Researcher: The target is the aclacinomycin methylesterase RdmC from Bacillales: MSEQILKINKVDICTESFGNRKDPAVLLIMGAMSSLDWWDDDFCLRLADSGRFVIRYDHRDLGRSVSYEPGTSNYTITDMADDAAGVLDAYSIERASIVGMSLGGLIGQILALRYPERVTTLTLIASSVFGTVMEKLPPMDQSILDHHAKSASMDWSNREAVIAFLADGWKTLAGSKPYEQERMYKLAKREADRAKQLPSRFNHALLAGGDEYFDRMGEISVPVLIIHGTEDPALPYEHGLALAKAIPHAELVTLDGSGHEIHSEDWDEIIDSIIKLTSR

The starting design is a 67-residue minibinder: SERVKKIIKILKELIEVLKGNKFSEAQYKVAKGALKLLEDNGGGSVSVFFFLFFFFFFFALYPYLKK

Computed backbone of the complex, before any changes:
Amino acid sequence: MSEQILKINKVDICTESFGNRKDPAVLLIMGAMSSLDWWDDDFCLRLADSGRFVIRYDHRDLGRSVSYEPGTSNYTITDMADDAAGVLDAYSIERASIVGMSLGGLIGQILALRYPERVTTLTLIASSVFGTVMEKLPPMDQSILDHHAKSASMDWSNREAVIAFLADGWKTLAGSKPYEQERMYKLAKREADRAKQLPSRFNHALLAGGDEYFDRMGEISVPVLIIHGTEDPALPYEHGLALAKAIPHAELVTLDGSGHEIHSEDWDEIIDSIIKLTSR
Amino acid sequence: SERVKKIIKILKELIEVLKGNKFSEAQYKVAKGALKLLEDNGGGSVSVFFFLFFFFFFFALYPYLKK
Repeated sequence: MSEQILKINKVDICTESFGNRKDPAVLLIMGAMSSLDWWDDDFCLRLADSGRFVIRYDHRDLGRSVSYEPGTSNYTITDMADDAAGVLDAYSIERASIVGMSLGGLIGQILALRYPERVTTLTLIASSVFGTVMEKLPPMDQSILDHHAKSASMDWSNREAVIAFLADGWKTLAGSKPYEQERMYKLAKREADRAKQLPSRFNHALLAGGDEYFDRMGEISVPVLIIHGTEDPALPYEHGLALAKAIPHAELVTLDGSGHEIHSEDWDEIIDSIIKLTSR
Repeated sequence: SERVKKIIKILKELIEVLKGNKFSEAQYKVAKGALKLLEDNGGGSVSVFFFLFFFFFFFALYPYLKK
């Protein structure tokens, strides 16, 4: 894999691409506190083998992108949308299909409103509505909150404890499909080893801004695909339903038994749906 | 708002509990950053803040608030 560290919006952003540069572009935007590693290599390769030029990248404070000391970041979710547009600029890509998971889906919604000319389609995986209705939707499961509370006593210099914490976090996000322990530990090891400063991930808790795009999802005119698991404990399935209501022309793909995850059993359905959306 | 005022109070208490704990230094610094964000903005950018703060920081640190 050929990672590139690119200067985007005056900061370093680590990107990685798969497939043929001549193919239609797909930009993958991950959720909060999660490096590009969580777009599994095999998922990216299968999407690329379906005739797409695939790009994933590390958000600020993650992986090999710019890292700020914990508590000192001042970038907004709008800055993160500008980072996504900047990734397209660095690849000389005028328009791309946007695939965002969780927070990455909120960024994708902002991107589609702020730069409609840069977005051909929008896919929202395990995400929610960037709007006031989000406060009325079911909150995340207590087990997720309990897991993150353990971070307050974790020795971040203990590599094995860190790897276990990262992988176990994804286990708390799983639905009824079998937890893919070996694969998740492999990705957690890679995330831990690639990161400049793993604790800088907590700066995502400081994200703010984007208010001018709130409650404007009905203005999104491009084709939209909503993909949501029925057992998502972080953003319960009602968040996917709220998205479908907010964007009436969107297609909703329901993943029975899936959590807040891109489980390998779902890859065929997710990829086929993305290819269908992004084809004529 | 009253919700923001309650969160500010909780953050101030949490900051004192986390102070000086070598394993919680990142959480301590982020709690201080969150307090500054809330005091500076008065809730103007609260929607994104509450989503991420509620999801990762406020309730991840909740066990400290029960002590």

Where do they meet?

Modeller: The binder's second helix lies against target Pro70, Ala152, Phe202 and Leu206. Its phenylalanine-rich third helix covers a largely nonpolar surface including target Met140, Ala205 and Leu207, while binder Arg3 forms a salt bridge with target Glu135. All structures here are computer-generated, and the effects on binding are predicted from them, not measured.

Researcher: Binder Ala26 touches target Pro70, and binder Tyr64 touches target Ala152. What do p.Ala26Met and p.Tyr64Asn do?

Modeller: The variant ranks lower, so the starting design remains the parent sequence, the best so far. Met26 additionally reaches target Trp156 and Phe202, but Asn64 has no stable contact and the binder shifts. Losing the aromatic ring may outweigh the methionine's reach, though either substitution could be responsible.

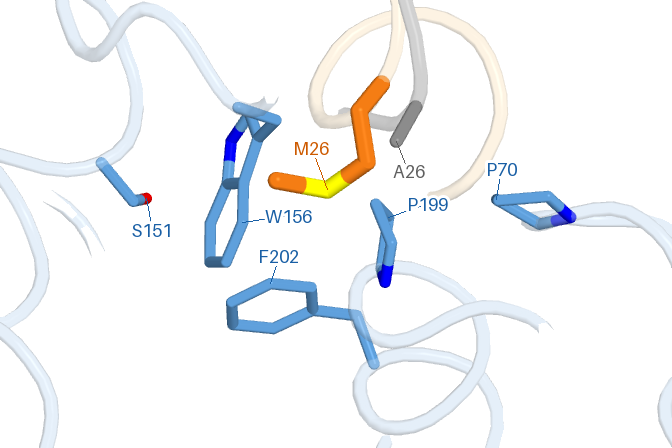
Binder p.Ala26Met, with the old side chain gray, the new one orange, and target residues including Pro70, Trp156 and Phe202 blue. These views use one predicted model apiece and draw its polar contacts as dashes; the text follows the consensus of the predictions, so the two can differ.

Researcher: What about p.Ser45Arg and p.Phe53Met? The serine meets target Ala208, and the phenylalanine grazes target Ala205.

Modeller: Predicted binding is about the same, and neither is kept. Arg45 finds no lasting partner, while Met53 rests against target His204 and Ala205. A loss and a gain may cancel.

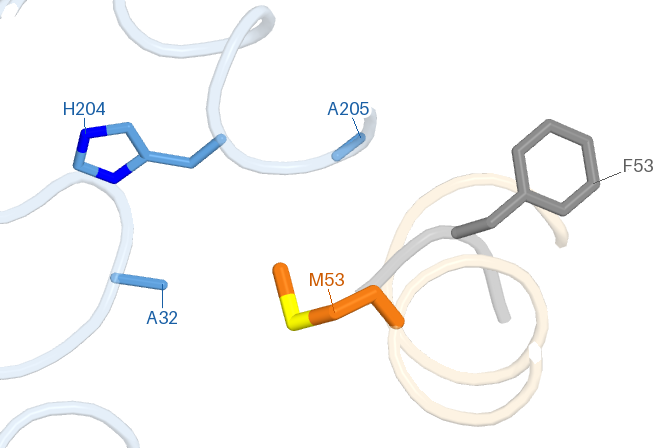
Binder p.Phe53Met beside target Ala32, His204 and Ala205.

Researcher: Next come p.Leu52Phe and p.Ala60Pro. The leucine contacts target Ala205 and Leu207, and the alanine only brushes target Leu145 and Ala149.

Modeller: Predicted binding is far stronger, making this the parent sequence. The binder shifts, with Phe52 against target Met134 and Pro60 against target Leu145. Binder Ser47 gains a hydrogen bond to the backbone of target Gly209. The larger ring and a helix-bending proline may seat the third helix better, but their contributions cannot be separated.

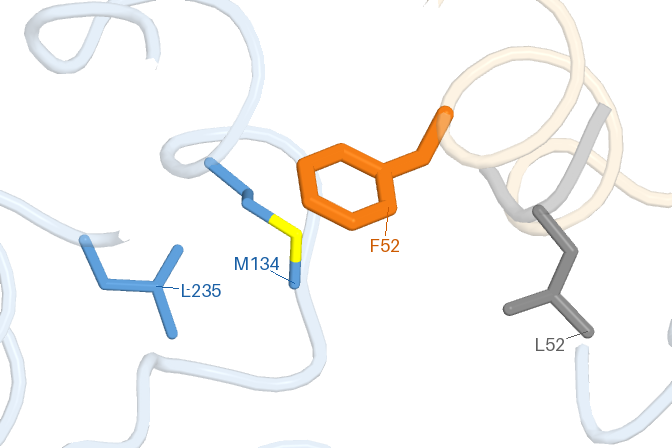
Binder p.Leu52Phe near target Met134 and Leu235, with the old binder laid onto the new pose.

Researcher: And p.Gln27Ile, p.Phe49Ile and p.Phe56Thr? The glutamine hydrogen-bonds to target Ser151 and touches Ala152. Binder Phe49 contacts target Ile77, Leu106, Phe130 and Leu207, and binder Phe56 contacts target Met33, Met140 and His148.

Modeller: This variant ranks higher, and all three carry forward. Ile27 lies against target Ala152 and Phe202, Ile49 against target Ala208, and Thr56 against target Met140. Nonpolar contact may compensate for the glutamine's hydrogen bonds, and smaller side chains may ease crowding along the third helix.

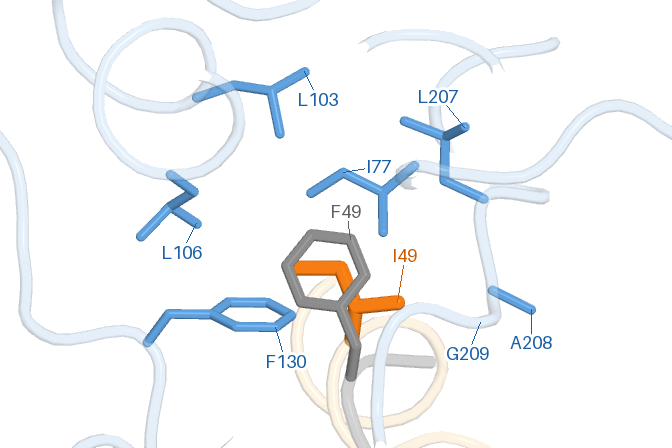
Binder p.Phe49Ile among target Ile77, Leu106, Phe130, Leu207 and Ala208.

Researcher: How do p.Arg3Tyr and p.Ala34Leu fare? The arginine pairs with target Glu135, and the alanine just reaches target Leu206.

Modeller: Predicted affinity is far lower, so both are dropped. Leu34 makes fuller contact with target Leu206, but Tyr3 has no steady partner. The lost salt bridge is a plausible cause, although extra bulk at binder position 34 could also disturb the fit.

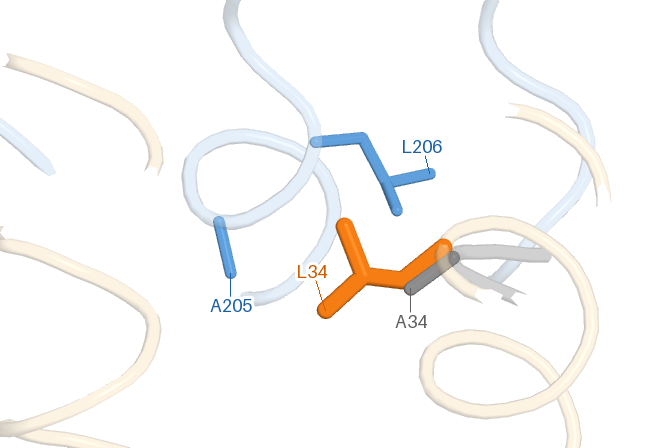
Binder p.Ala34Leu beside target Ala205 and Leu206.

Researcher: Binder Phe23 spans target Ser153, Met154 and Asp155, and binder Phe58 touches target Ala205. What follows from p.Phe23Gln and p.Phe58Leu?

Modeller: The ranking hardly moves, and the parent sequence stays. Gln23 retains target Ser153 and Met154, while Leu58 only skims target Ala205. Neither aromatic ring seems essential.

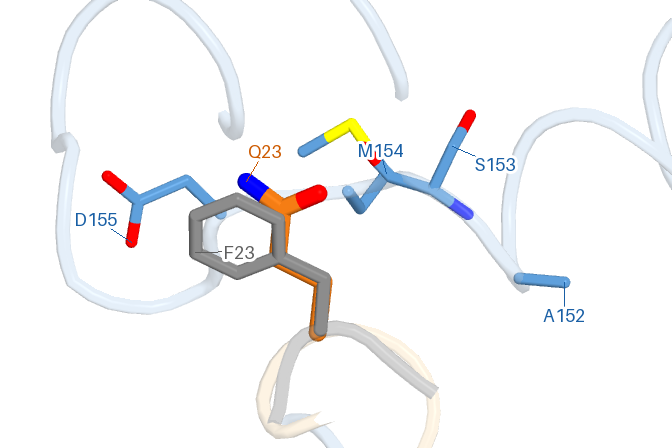
Binder p.Phe23Gln along target Ser153, Met154 and Asp155.

Researcher: Consider p.Gly33Ala, p.Val48Pro and p.Leu61Thr. The glycine brushes target Gly71 and Leu206, the valine meets target Glu135 and Phe214, and the leucine meets target Ala149.

Modeller: Together they are predicted to diminish binding and are not kept. Ala33 engages the glycine's neighbours more fully, Pro48 touches target Gly131 and Phe214, and Thr61 moves to target Ala152. Binder Phe57 loses its backbone hydrogen bond to target His148 and its contact with target Phe202. Proline's rigid backbone or threonine's poorer helix-forming tendency might unsettle the third helix.

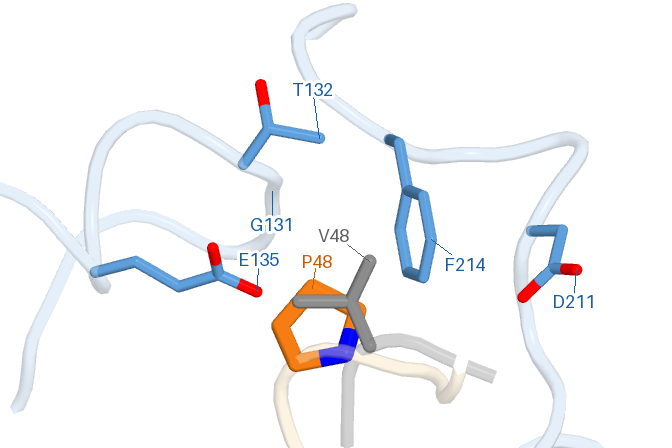
Binder p.Val48Pro near target Gly131, Glu135 and Phe214.

Researcher: What of p.Leu18Thr, p.Ile27Thr and p.Ala34Met? The leucine grazes target Ala152, the isoleucine contacts target Ala152 and Phe202, and the alanine skims target Leu206.

Modeller: Predicted binding is weaker, leaving the parent sequence in place. Thr18 has no stable contact, Thr27 keeps target Ala152 but loses Phe202, and Met34 rests on target Leu206. Reduced nonpolar coverage of target Phe202 may matter. Both variants enlarging binder Ala34 also rank lower, though neither isolates that change.

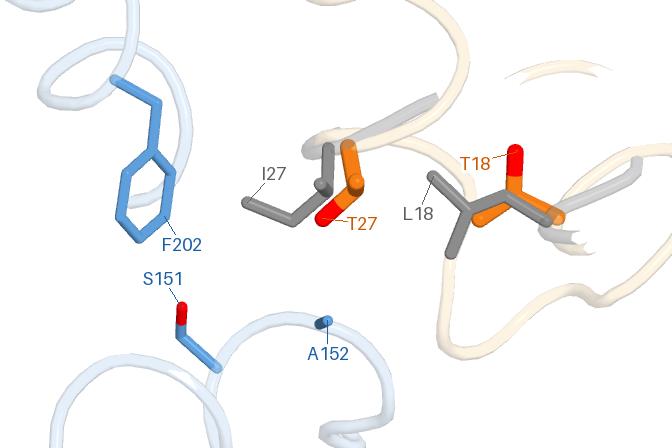
Binder p.Ile27Thr and p.Leu18Thr with target Ser151, Ala152 and Phe202.

Researcher: And p.Val17Leu with p.Val48Lys? Binder Val17 has no regular target contact, while Val48 touches target Glu135 and Phe214.

Modeller: The pair is predicted to boost binding and joins the parent sequence. Leu17 still has no steady partner. Lys48 keeps target Phe214, and its backbone hydrogen-bonds to target Asp211. Lysine may suit this spot by offering a hydrocarbon stem to the ring and a positive tip to acidic surroundings, but no salt bridge appears, and Leu17 could help indirectly.

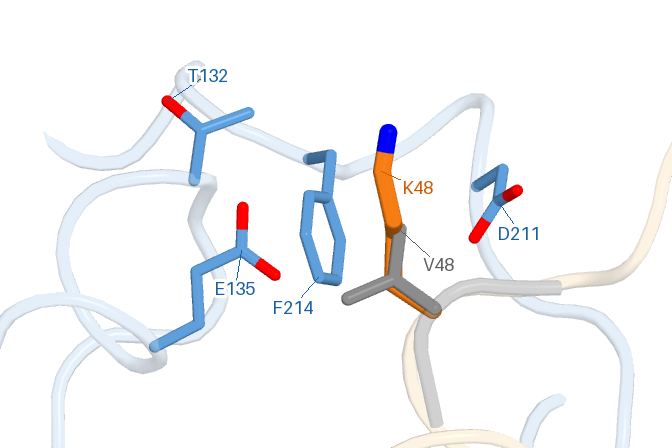
Binder p.Val48Lys near target Glu135, Asp211 and Phe214.

Researcher: What happens with p.Ala26Pro and p.Gly44Thr? The alanine now touches target Pro70 and Pro199, and the loop glycine has no lasting contact.

Modeller: Predicted affinity is essentially unchanged, so neither is adopted. Pro26 keeps target Pro199 and trades target Pro70 for Trp156, perhaps an even nonpolar exchange. Thr44 gains no partner.

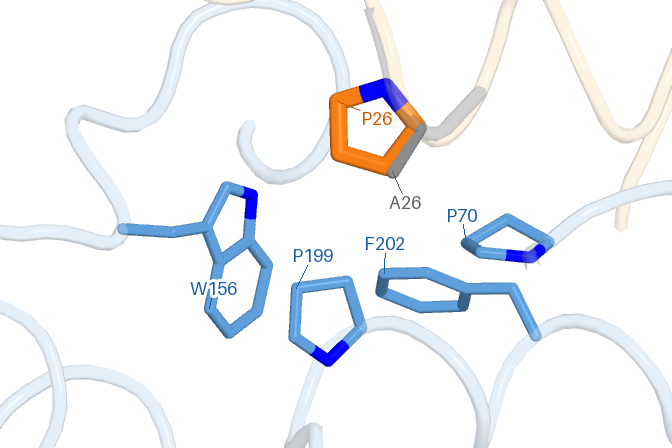
Binder p.Ala26Pro among target Pro70, Trp156, Pro199 and Phe202.

Researcher: Take p.Ser47Arg, p.Lys48Phe and p.Leu65Met. The serine touches target Ala208 and hydrogen-bonds to Gly209, the lysine engages target Asp211 and Phe214, and the leucine brushes target Ala152.

Modeller: That variant ranks far lower and is discarded. Arg47 gains a salt bridge with target Asp211, Phe48 contacts target Met134, Glu135 and Phe214, and Met65 stays peripheral. However, the hydrogen bonds from binder positions 47 and 48 to target Gly209 and Asp211 disappear. That close fit may be worth more than a new charge pair and broader contact.

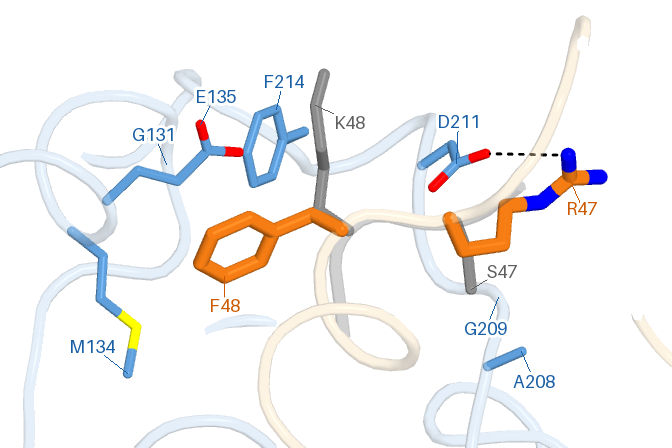
Binder p.Lys48Phe and p.Ser47Arg with target Met134, Glu135, Gly209, Asp211 and Phe214.

Researcher: How about p.Phe23Tyr and p.Ile49Asp? The phenylalanine lies along target Ser153 to Asp155, and the isoleucine against target Ala208.

Modeller: Predicted binding is much weaker, and the parent sequence stands. Tyr23 preserves the old contacts. Asp49 touches target Phe130 and Ala208 and sits near target Asp211. Repulsion between the acids, plus the cost of putting charge against a nonpolar surface, is the likelier explanation, though the aspartate is not tested alone.

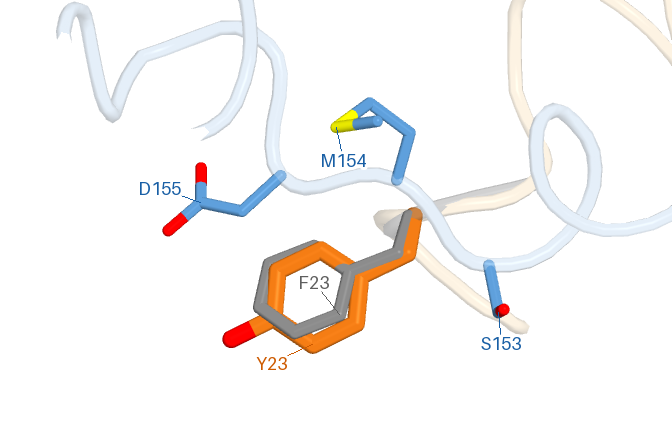
Binder p.Phe23Tyr along target Ser153, Met154 and Asp155.

Researcher: And p.Phe23Leu with p.Gly33Ala? The phenylalanine covers that same stretch, and the glycine lightly touches target Gly71 and Leu206.

Modeller: The variant ranks about level and is not carried forward. Leu23 keeps the ring's partners and Ala33 settles against the glycine's, while binder Phe57 loses target His148. The alanine seems tolerated, suggesting that its earlier companions, p.Val48Pro and p.Leu61Thr, better explain that variant's lower rank.

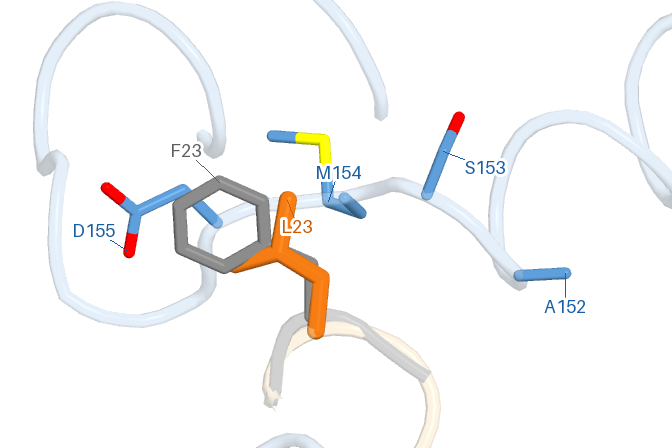
Binder p.Phe23Leu beside target Ala152, Ser153, Met154 and Asp155.

Researcher: What if p.Phe23Leu accompanies p.Ala26Pro? The phenylalanine meets target Ser153 to Asp155, and the alanine meets target Pro70 and Pro199.

Modeller: Predicted affinity is again similar, so the parent sequence is retained. Leu23 holds the same contacts, Pro26 keeps only target Pro199, and binder Ile27 picks up target Ser151. Both substituted positions appear accommodating.

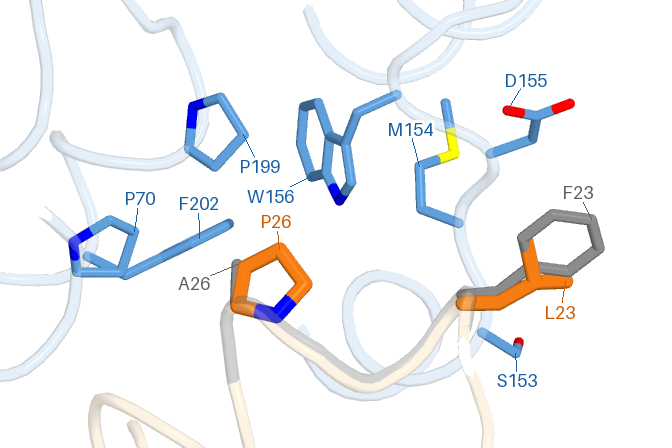
Binder p.Phe23Leu and p.Ala26Pro with target Pro70, Ser153, Met154, Asp155 and Pro199.

Researcher: Which design ranks highest overall?

Modeller: The one carrying p.Val17Leu, p.Gln27Ile, p.Val48Lys, p.Phe49Ile, p.Leu52Phe, p.Phe56Thr and p.Ala60Pro: SERVKKIIKILKELIELLKGNKFSEAIYKVAKGALKLLEDNGGGSVSKIFFFFFFTFFFPLYPYLKK

It ranks far higher than the starting design, and its interface is predicted with confidence.

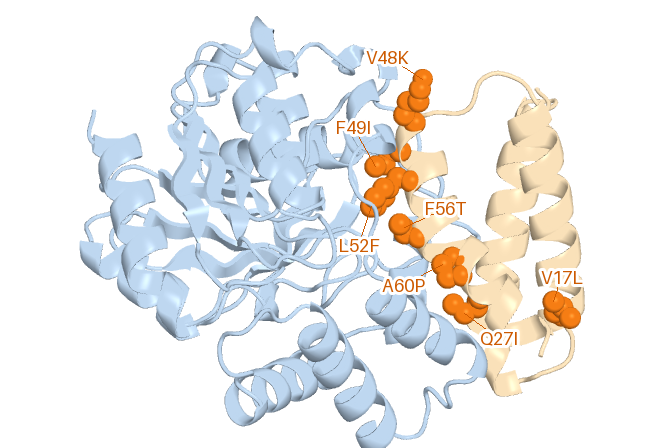
The final complex, with the target pale blue, the binder pale orange and side chains differing from the start as orange spheres.

Researcher: So what does this target want from a binder?

Modeller: The predictions favor a mostly nonpolar interface with a few polar anchors, although every substitution comes in a group, so individual preferences are inferences.

On the binder's second helix, they favor Ile27 and Val30 against target Phe202, with a small residue at position 34. On the third, they favor moderately sized Ile49 and Thr56 against target Ala208 and Met140, while binder Phe53 and Phe57 cover the surface around target Ala205. Binder Phe52 and Pro60 are favored as a pair, though only the proline keeps a steady contact, with target Leu145, in the final design. Binder positions 23 and 26 tolerate several side chains.

The favored polar anchors are binder Arg3 pairing with target Glu135, binder Ser47 bonding to the backbone of target Gly209, and the backbone of binder Lys48 bonding to target Asp211. The predictions argue against giving up those anchors, adding bulk at binder position 34, or placing an acid at binder position 49, close to the target's own negative charge.